Engineer: This site on an ArsC family protein from the Terrabacteria group mixes acidic side chains with aliphatic and aromatic ones. A nanobody has to cover the oily parts without stranding the charges away from water or a polar partner.

The target sequence is: MRILIGLKRCSTCKNVEKILKDKNLVYEYREIDKHRPTKDELSAWAKNYGVPLSKLFNTSGVIYREQHLAERRKSMSEDEQIELLAGNGMLVKRPILLSDEPGEPSILVGRDISKKIDAANAVSTAKN

The starting nanobody is: EVQLVESGGGLVQAGGSLRLSCVASGITGSIYVAAWYRQPPGNERDWVATISLSGTKYADSVKGRFTVSRDNAKNTLYLQMNSLEPEDTATYYCWDLPRNIWGQGTLVTVSS

Structure prediction before any mutation:
Amino acid sequence: MRILIGLKRCSTCKNVEKILKDKNLVYEYREIDKHRPTKDELSAWAKNYGVPLSKLFNTSGVIYREQHLAERRKSMSEDEQIELLAGNGMLVKRPILLSDEPGEPSILVGRDISKKIDAANAVSTAKN
Amino acid sequence: EVQLVESGGGLVQAGGSLRLSCVASGITGSIYVAAWYRQPPGNERDWVATISLSGTKYADSVKGRFTVSRDNAKNTLYLQMNSLEPEDTATYYCWDLPRNIWGQGTLVTVSS
């Protein structure tokens, strides 16, 4: 099972979808603005999957810059940062690819997805 | 603390039915993608069914006999198992992919 979390209008997200489709890799699409990541999901990505919190923020986004989050995050606990991400799905880095496929990374974020799909899919089998 | 707890397992005769439940506690929001797996005695875990935003998928061995569903208001997944066979004997687990959590399992025994 693969879950691609993203925005349909986002160019990076569109590029990842094209790569997955060109390789005939099956995935579920989750629209980050309609089904935004929850606090406990974001906590799992940071703690259970081991994604650095800095990588979960859309740091190139307007909201991140206008709210001065690069500076503010220095004084915030991990739980406070997760609450902030959970309160606004547009603040969350996109796309995110979750996978339980053998030989694939369990989670990939942003531009790492296109880089690592080629190596990972060599062991994927279409038995599901 | 986030937990999944399966229930509804037991002893049933071949041809019978059972409904398994998986209750999620301590979550915020809904279960978006979850699956049922089973582990037959002395064997590895096998995929049974998945429920996601786009629909449901089933292993070939259970198609037409098993139905997965969810009740988001109760944060509960269901597995309706009909026309049970002795080969369906296993411990059944629910799993949430985005949260990477498993339940402790519920035992189903199908007698001939």

Analyst: Every structure and binding outcome here is computed, and none is measured. Numbering runs sequentially along each chain, without an antibody scheme.

Initially, binder Thr28 in CDR1 hydrogen-bonds to target Thr38 and Asp40, while Ser52 and Ser54 in CDR2 bond to target Glu28. CDR3 lies against target residues including Ile3, Glu41, Trp45 and Tyr49. Each trial modifies the parent, the best design so far, and its mutations carry forward only if they improve on it.

Engineer: Is binding preserved with glycine 29 to leucine?

Analyst: No, predicted binding is reduced. Gly29 in CDR1 only grazes target Thr38, and leucine finds no lasting partner. Neighbouring binder Thr28 loses its hydrogen bonds to target Thr38 and Asp40, so glycine may permit the loop shape those bonds need.

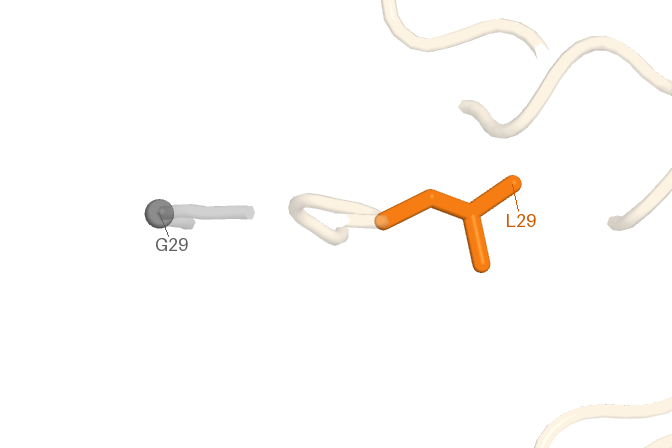
Glycine 29 to leucine, with the parent laid onto the new pose, shows the old residue in gray and the new in orange, while target residues, otherwise blue, are too distant to appear. These views use one predicted model apiece and draw its polar contacts as dashes; a bond that most other predictions lack is treated as absent in the text.

Engineer: Characterise the outcome of threonine 28 to histidine, glycine 29 to glutamine and arginine 99 to valine together.

Analyst: Predicted binding is severely impaired. The mutations remove the Thr28 hydroxyl and flexible Gly29 from CDR1, along with the salt bridge from CDR3's Arg99 to target Asp40. No reliable pose emerges, and the blame can't be divided.

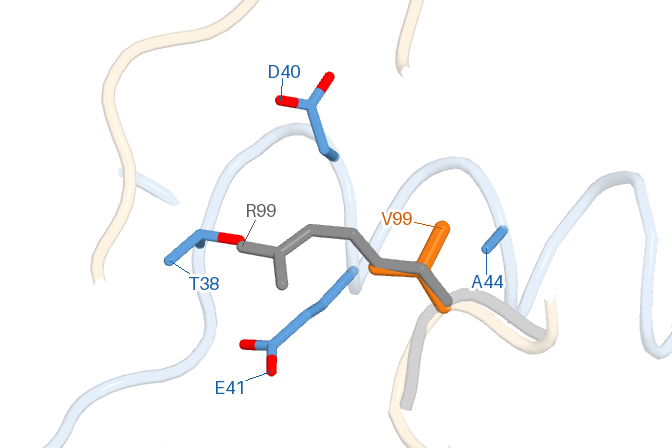
Arginine 99 to valine is shown with target Thr38, Asp40, Glu41 and Ala44.

Engineer: If we change proline 98 to lysine, does the binder hold on any differently?

Analyst: Yes, it is predicted to hold far less well. Pro98 in CDR3 rests against target Ile3, Glu41 and Leu98, its backbone bonded to target Trp45. The variant can't be placed with confidence, perhaps because a long, charged side chain suits this partly oily patch poorly.

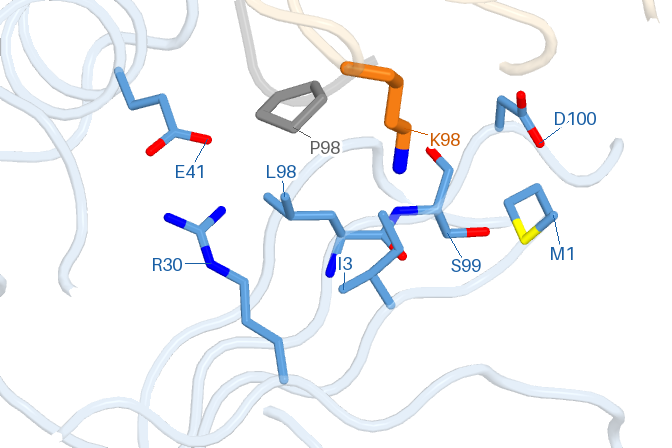
Proline 98 to lysine appears among target Ile3, Glu41 and Leu98.

Engineer: Gain, loss or no change from tyrosine 32 to leucine, serine 52 to aspartate and serine 54 to isoleucine?

Analyst: A large predicted loss, with no dependable pose. In the parent, binder Tyr32 leans on target Arg30 and His35, and both serines bond to target Glu28. Aspartate could repel that carboxylate and isoleucine has no hydroxyl to offer it, though this trial isolates neither effect.

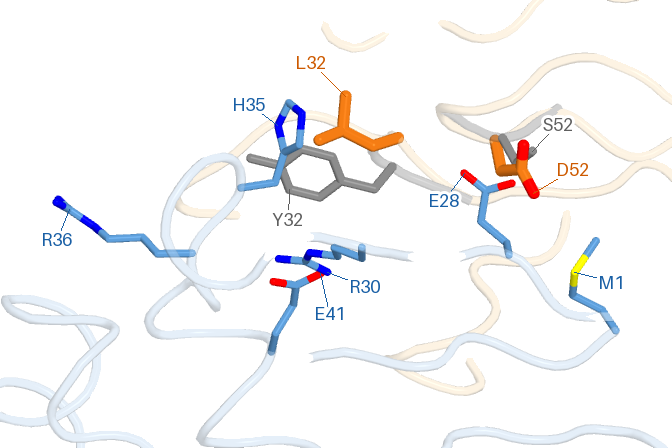
Tyrosine 32 to leucine and serine 52 to aspartate are laid onto the parent's pose near target Glu28, Arg30 and His35.

Engineer: How is binding affected by valine 33 to glycine, serine 52 to glutamate and proline 98 to leucine?

Analyst: Negatively, in the prediction, and the binder's placement becomes uncertain. Glycine removes the CDR1 side chain that covers target Ile3, glutamate puts an acid where binder Ser52 meets target Glu28, and leucine enlarges a CDR3 packing residue. Any of these could contribute.

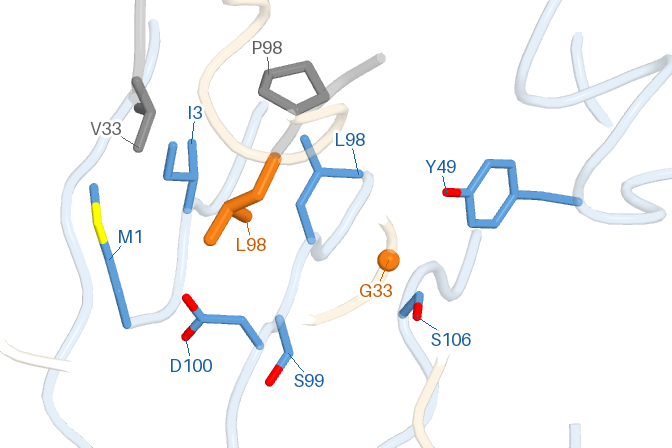
Proline 98 to leucine and valine 33 to glycine are shown with target Met1, Ile3, Tyr49 and Leu98.

Engineer: Is isoleucine 27 to phenylalanine enhancing, neutral or detrimental for affinity?

Analyst: Neutral, as modelled. Either CDR1 residue only brushes target Asp40. Binder Arg99 gains a salt bridge to target Glu41, without a clear overall benefit.

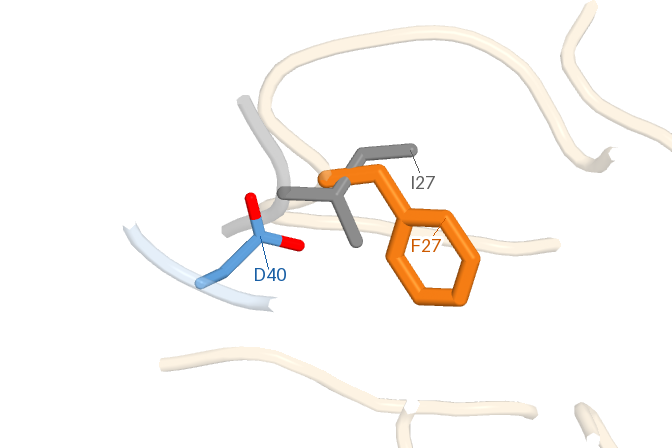
Isoleucine 27 to phenylalanine is drawn beside target Asp40.

Engineer: Does binding survive arginine 99 to tyrosine?

Analyst: It is predicted to weaken. Binder Arg99 lies against target Asp40 and Glu41 and pairs its charge with Asp40, whereas the tyrosine variant has no trustworthy pose. A neutral ring probably can't replace a cation beside these acids.

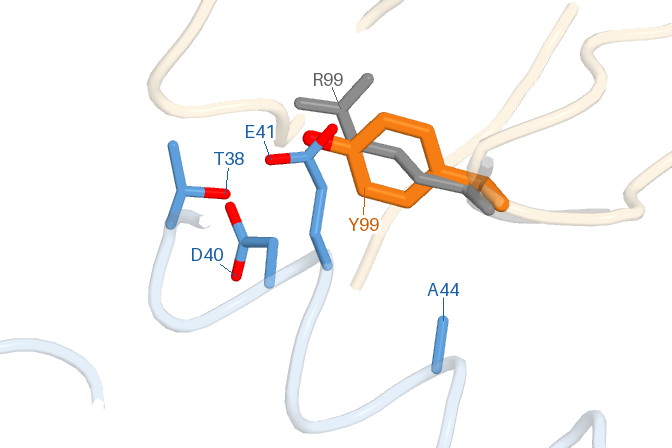
Arginine 99 to tyrosine appears with target Thr38, Asp40, Glu41 and Ala44.

Engineer: Describe the outcome of isoleucine 27 to valine.

Analyst: Predicted binding is essentially unchanged. Valine keeps the same glancing contact with target Asp40. With smaller and larger hydrophobic residues both tolerated, this position seems to contribute little directly.

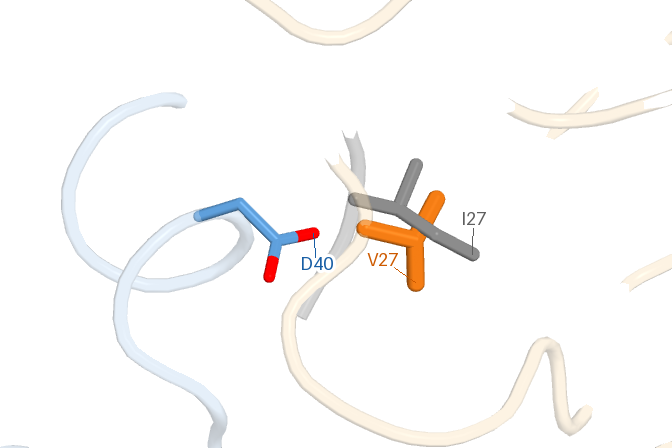
Isoleucine 27 to valine is shown beside target Asp40.

Engineer: With tyrosine 32 to isoleucine, does the binder hold on any differently?

Analyst: Not really; the expected hold is about the same. Binder Ile32 still meets target Arg30 but gives up the contact with target His35, which therefore looks dispensable.

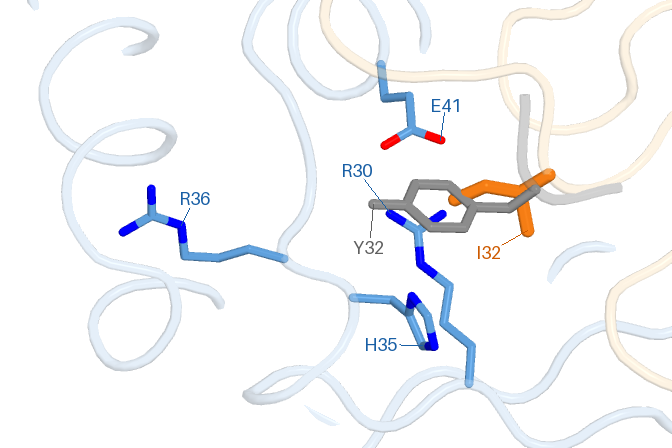
Tyrosine 32 to isoleucine is drawn with target Arg30, His35, Arg36 and Glu41.

Engineer: Gain, loss or no change from glycine 26 to serine, leucine 53 to methionine and glycine 55 to alanine?

Analyst: A predicted gain, so all three enter the parent. In CDR2, Leu53's packing against target His35 gives way to a backbone hydrogen bond from Met53 to target Glu28, which binder Ala55 also lightly touches. Binder position 26 stays out of contact, and binder Leu97 leaves target Met1. CDR2 may fit better around the acid, but no single mutation can take the credit.

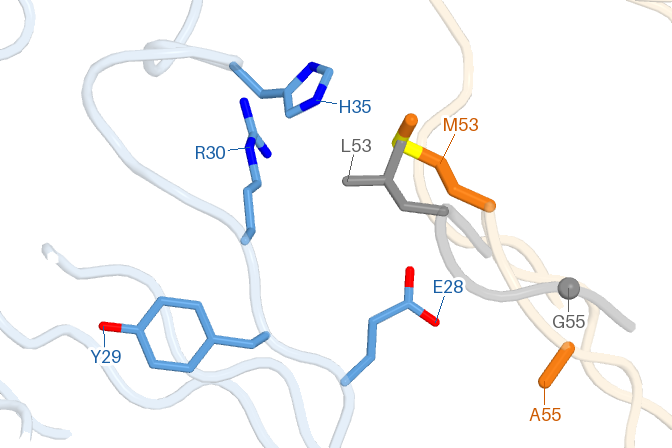
Leucine 53 to methionine and glycine 55 to alanine appear with target Glu28, Tyr29, Arg30 and His35.

Engineer: How is binding affected by serine 54 to lysine, lysine 57 to isoleucine and proline 98 to phenylalanine?

Analyst: Very negatively, by prediction, leaving no credible pose. The binder loses a hydroxyl that bonds to target Glu28 and a lysine near target Met1 and Val26. Phenylalanine may also crowd the space by target Glu41 and Leu98, but the effects are inseparable here.

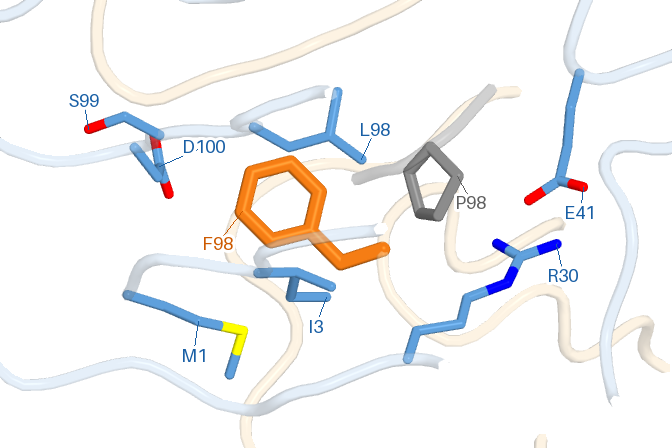
Proline 98 to phenylalanine is shown among target Ile3, Glu41 and Leu98.

Engineer: Classify tyrosine 32 to threonine: enhancing, neutral or detrimental?

Analyst: Neutral for computed affinity. Binder Thr32 gives up the packing against target Arg30 and only skims target Ile3, again suggesting that the ring is optional.

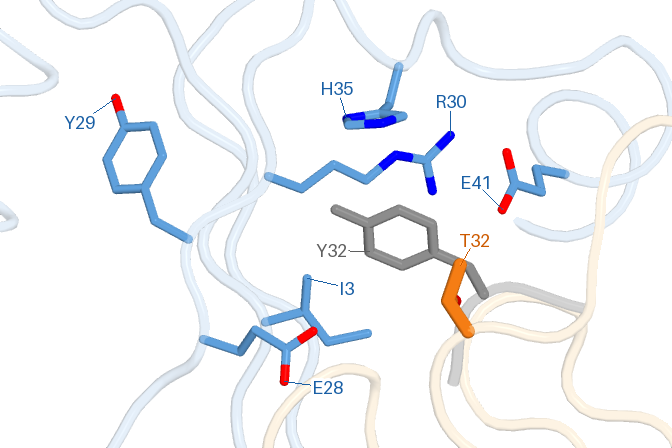
Tyrosine 32 to threonine appears with target Ile3, Arg30 and His35.

Engineer: Is binding preserved with lysine 57 to histidine?

Analyst: No, predicted binding falls sharply, and the pose becomes unreliable. Lys57 in CDR2 has only marginal contact with target Met1 and Val26, which doesn't explain so large an effect. Losing positive charge near an acidic surface is one possibility.

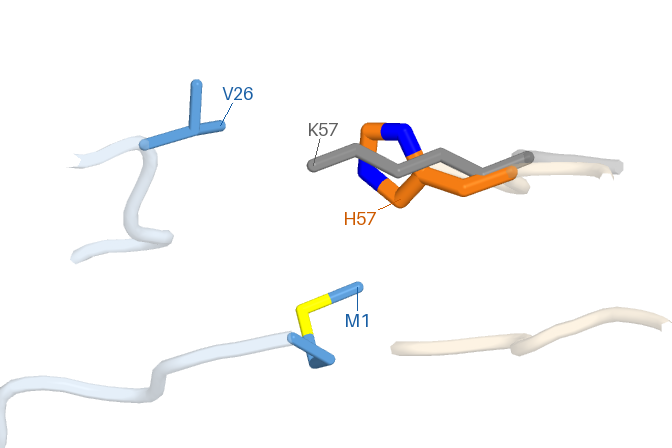
Lysine 57 to histidine is drawn with target Met1 and Val26.

Engineer: Characterise the outcome of serine 30 to proline.

Analyst: Predicted binding improves, and Pro30 joins the parent. Neither residue makes lasting contact with the target, but binder Thr28 gains a hydrogen bond to target Thr38. Proline restricts the backbone and may steady CDR1 in a useful shape.

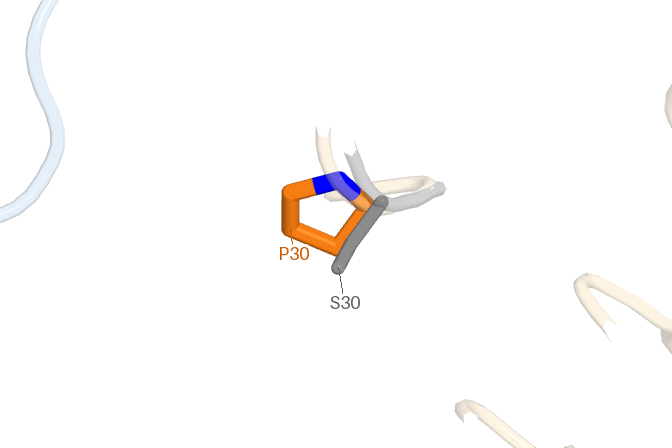
Serine 30 to proline is shown with no target residue close enough to draw.

Engineer: If we change glycine 29 to aspartate, does the hold differ?

Analyst: Yes, the modelled hold is much weaker. Binder Asp29 settles against target Thr38, but binder Thr28 loses its bonds to that residue and its backbone bond to target Asp40. New contacts, including a salt bridge from binder Lys57 to target Glu101, don't compensate. As with leucine, a side chain here seems to disturb the neighbouring threonine.

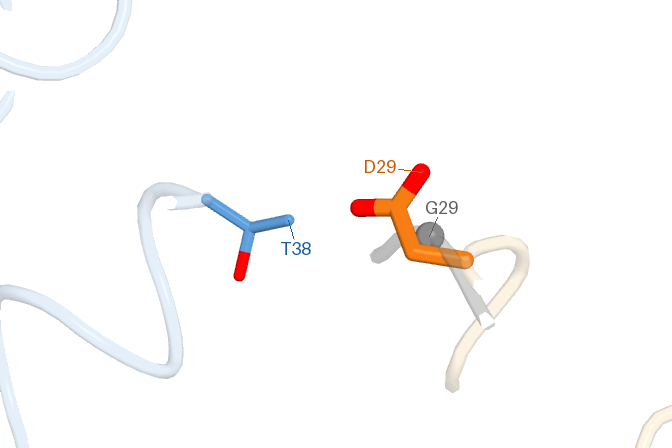
Glycine 29 to aspartate appears beside target Thr38.

Engineer: Gain, loss or no change from proline 98 to valine?

Analyst: A large predicted gain, making this the parent. Binder Val98 keeps the backbone bond to target Trp45 and now packs against that residue in place of target Ile3, while still meeting target Glu41 and Leu98. Binder Tyr32, Ser52 and Leu97 gain packing against target Ile3, Met1 and Leu98, respectively.

A compact, branched side chain may let the surfaces seat more closely. That apparently outweighs binder Thr28 losing its hydrogen bonds, apart from the backbone bond to target Asp40.

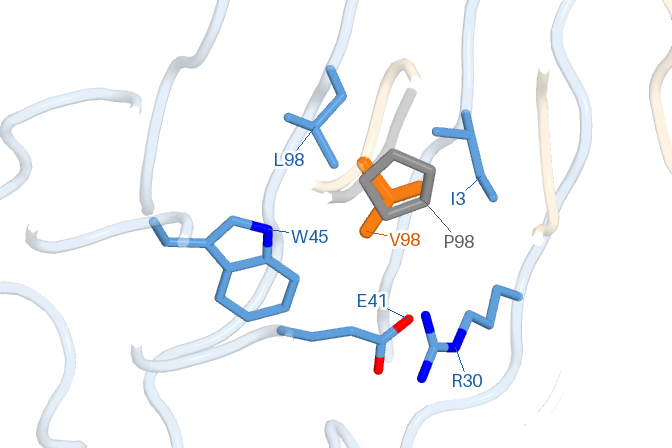
Proline 98 to valine is shown with target Ile3, Glu41, Trp45 and Leu98.

Engineer: How is binding affected by tryptophan 95 to leucine?

Analyst: Very negatively, as computed. Trp95 in CDR3 lies against target Asp100, while leucine makes no sustained contact. Binder Tyr32 also leaves target Ile3 and picks up target His35, and binder Leu97 parts from target Leu98. The broad indole probably supports the surrounding packing as well as reaching the target.

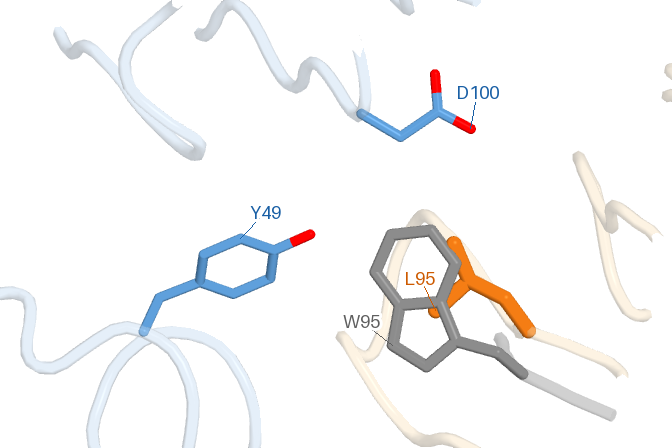
Tryptophan 95 to leucine is drawn with target Tyr49 and Asp100.

Engineer: Is serine 54 to isoleucine, on its own, enhancing, neutral or detrimental?

Analyst: Strongly detrimental to predicted affinity. Binder Ser54 bonds to target Glu28 through both backbone and side chain, whereas isoleucine merely presses against it. Covering a carboxylate with hydrocarbon while removing its hydrogen bonds is likely costly.

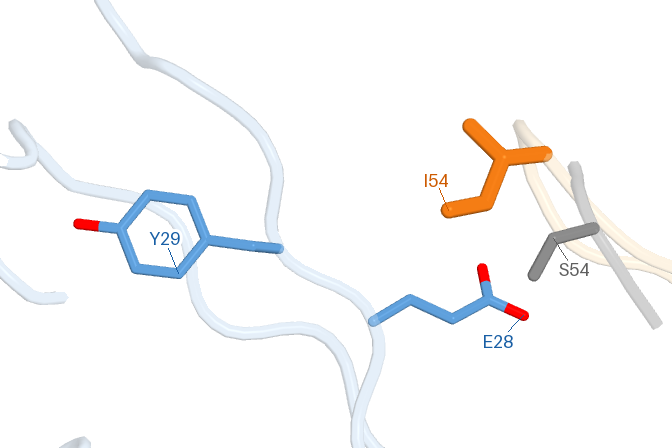
Serine 54 to isoleucine appears with target Glu28 and Tyr29.

Engineer: Which design comes out best overall?

Analyst: The one combining glycine 26 to serine, serine 30 to proline, leucine 53 to methionine, glycine 55 to alanine and proline 98 to valine. It is predicted to bind far better than the start, with a confidently modelled interface.

Its sequence is: EVQLVESGGGLVQAGGSLRLSCVASSITGPIYVAAWYRQPPGNERDWVATISMSATKYADSVKGRFTVSRDNAKNTLYLQMNSLEPEDTATYYCWDLVRNIWGQGTLVTVSS

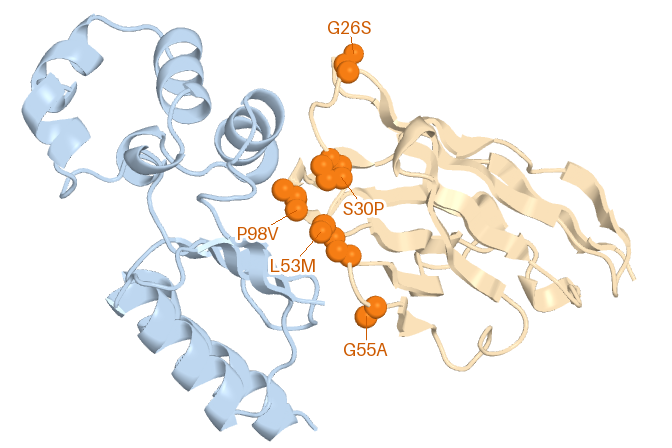
The whole final complex shows the target in pale blue and the binder in pale orange, with side chains that differ from the start as orange spheres.

Engineer: What does this target want from a binder?

Analyst: In CDR3, the predictions favor compact, hydrophobic Val98 against target Trp45 and Leu98, positive Arg99 beside target Asp40 and Glu41, and large, aromatic Trp95 against target Asp100. In CDR2, they favor hydrogen-bond donors around target Glu28, supplied by binder Ser52, Ser54 and the Met53 backbone. They also favor keeping binder Lys57, for reasons that remain unclear.

In CDR1, shape seems to matter, with Gly29 and Pro30 preferred near Thr28, whose backbone bonds to target Asp40. Binder positions 27 and 32 tolerate the single mutations tried. The binder changes that the predictions argue against are adding a side chain at 29, putting lysine at 98, shrinking Trp95, removing the charge at 57 or 99, and trading the Ser54 hydroxyl for hydrocarbon.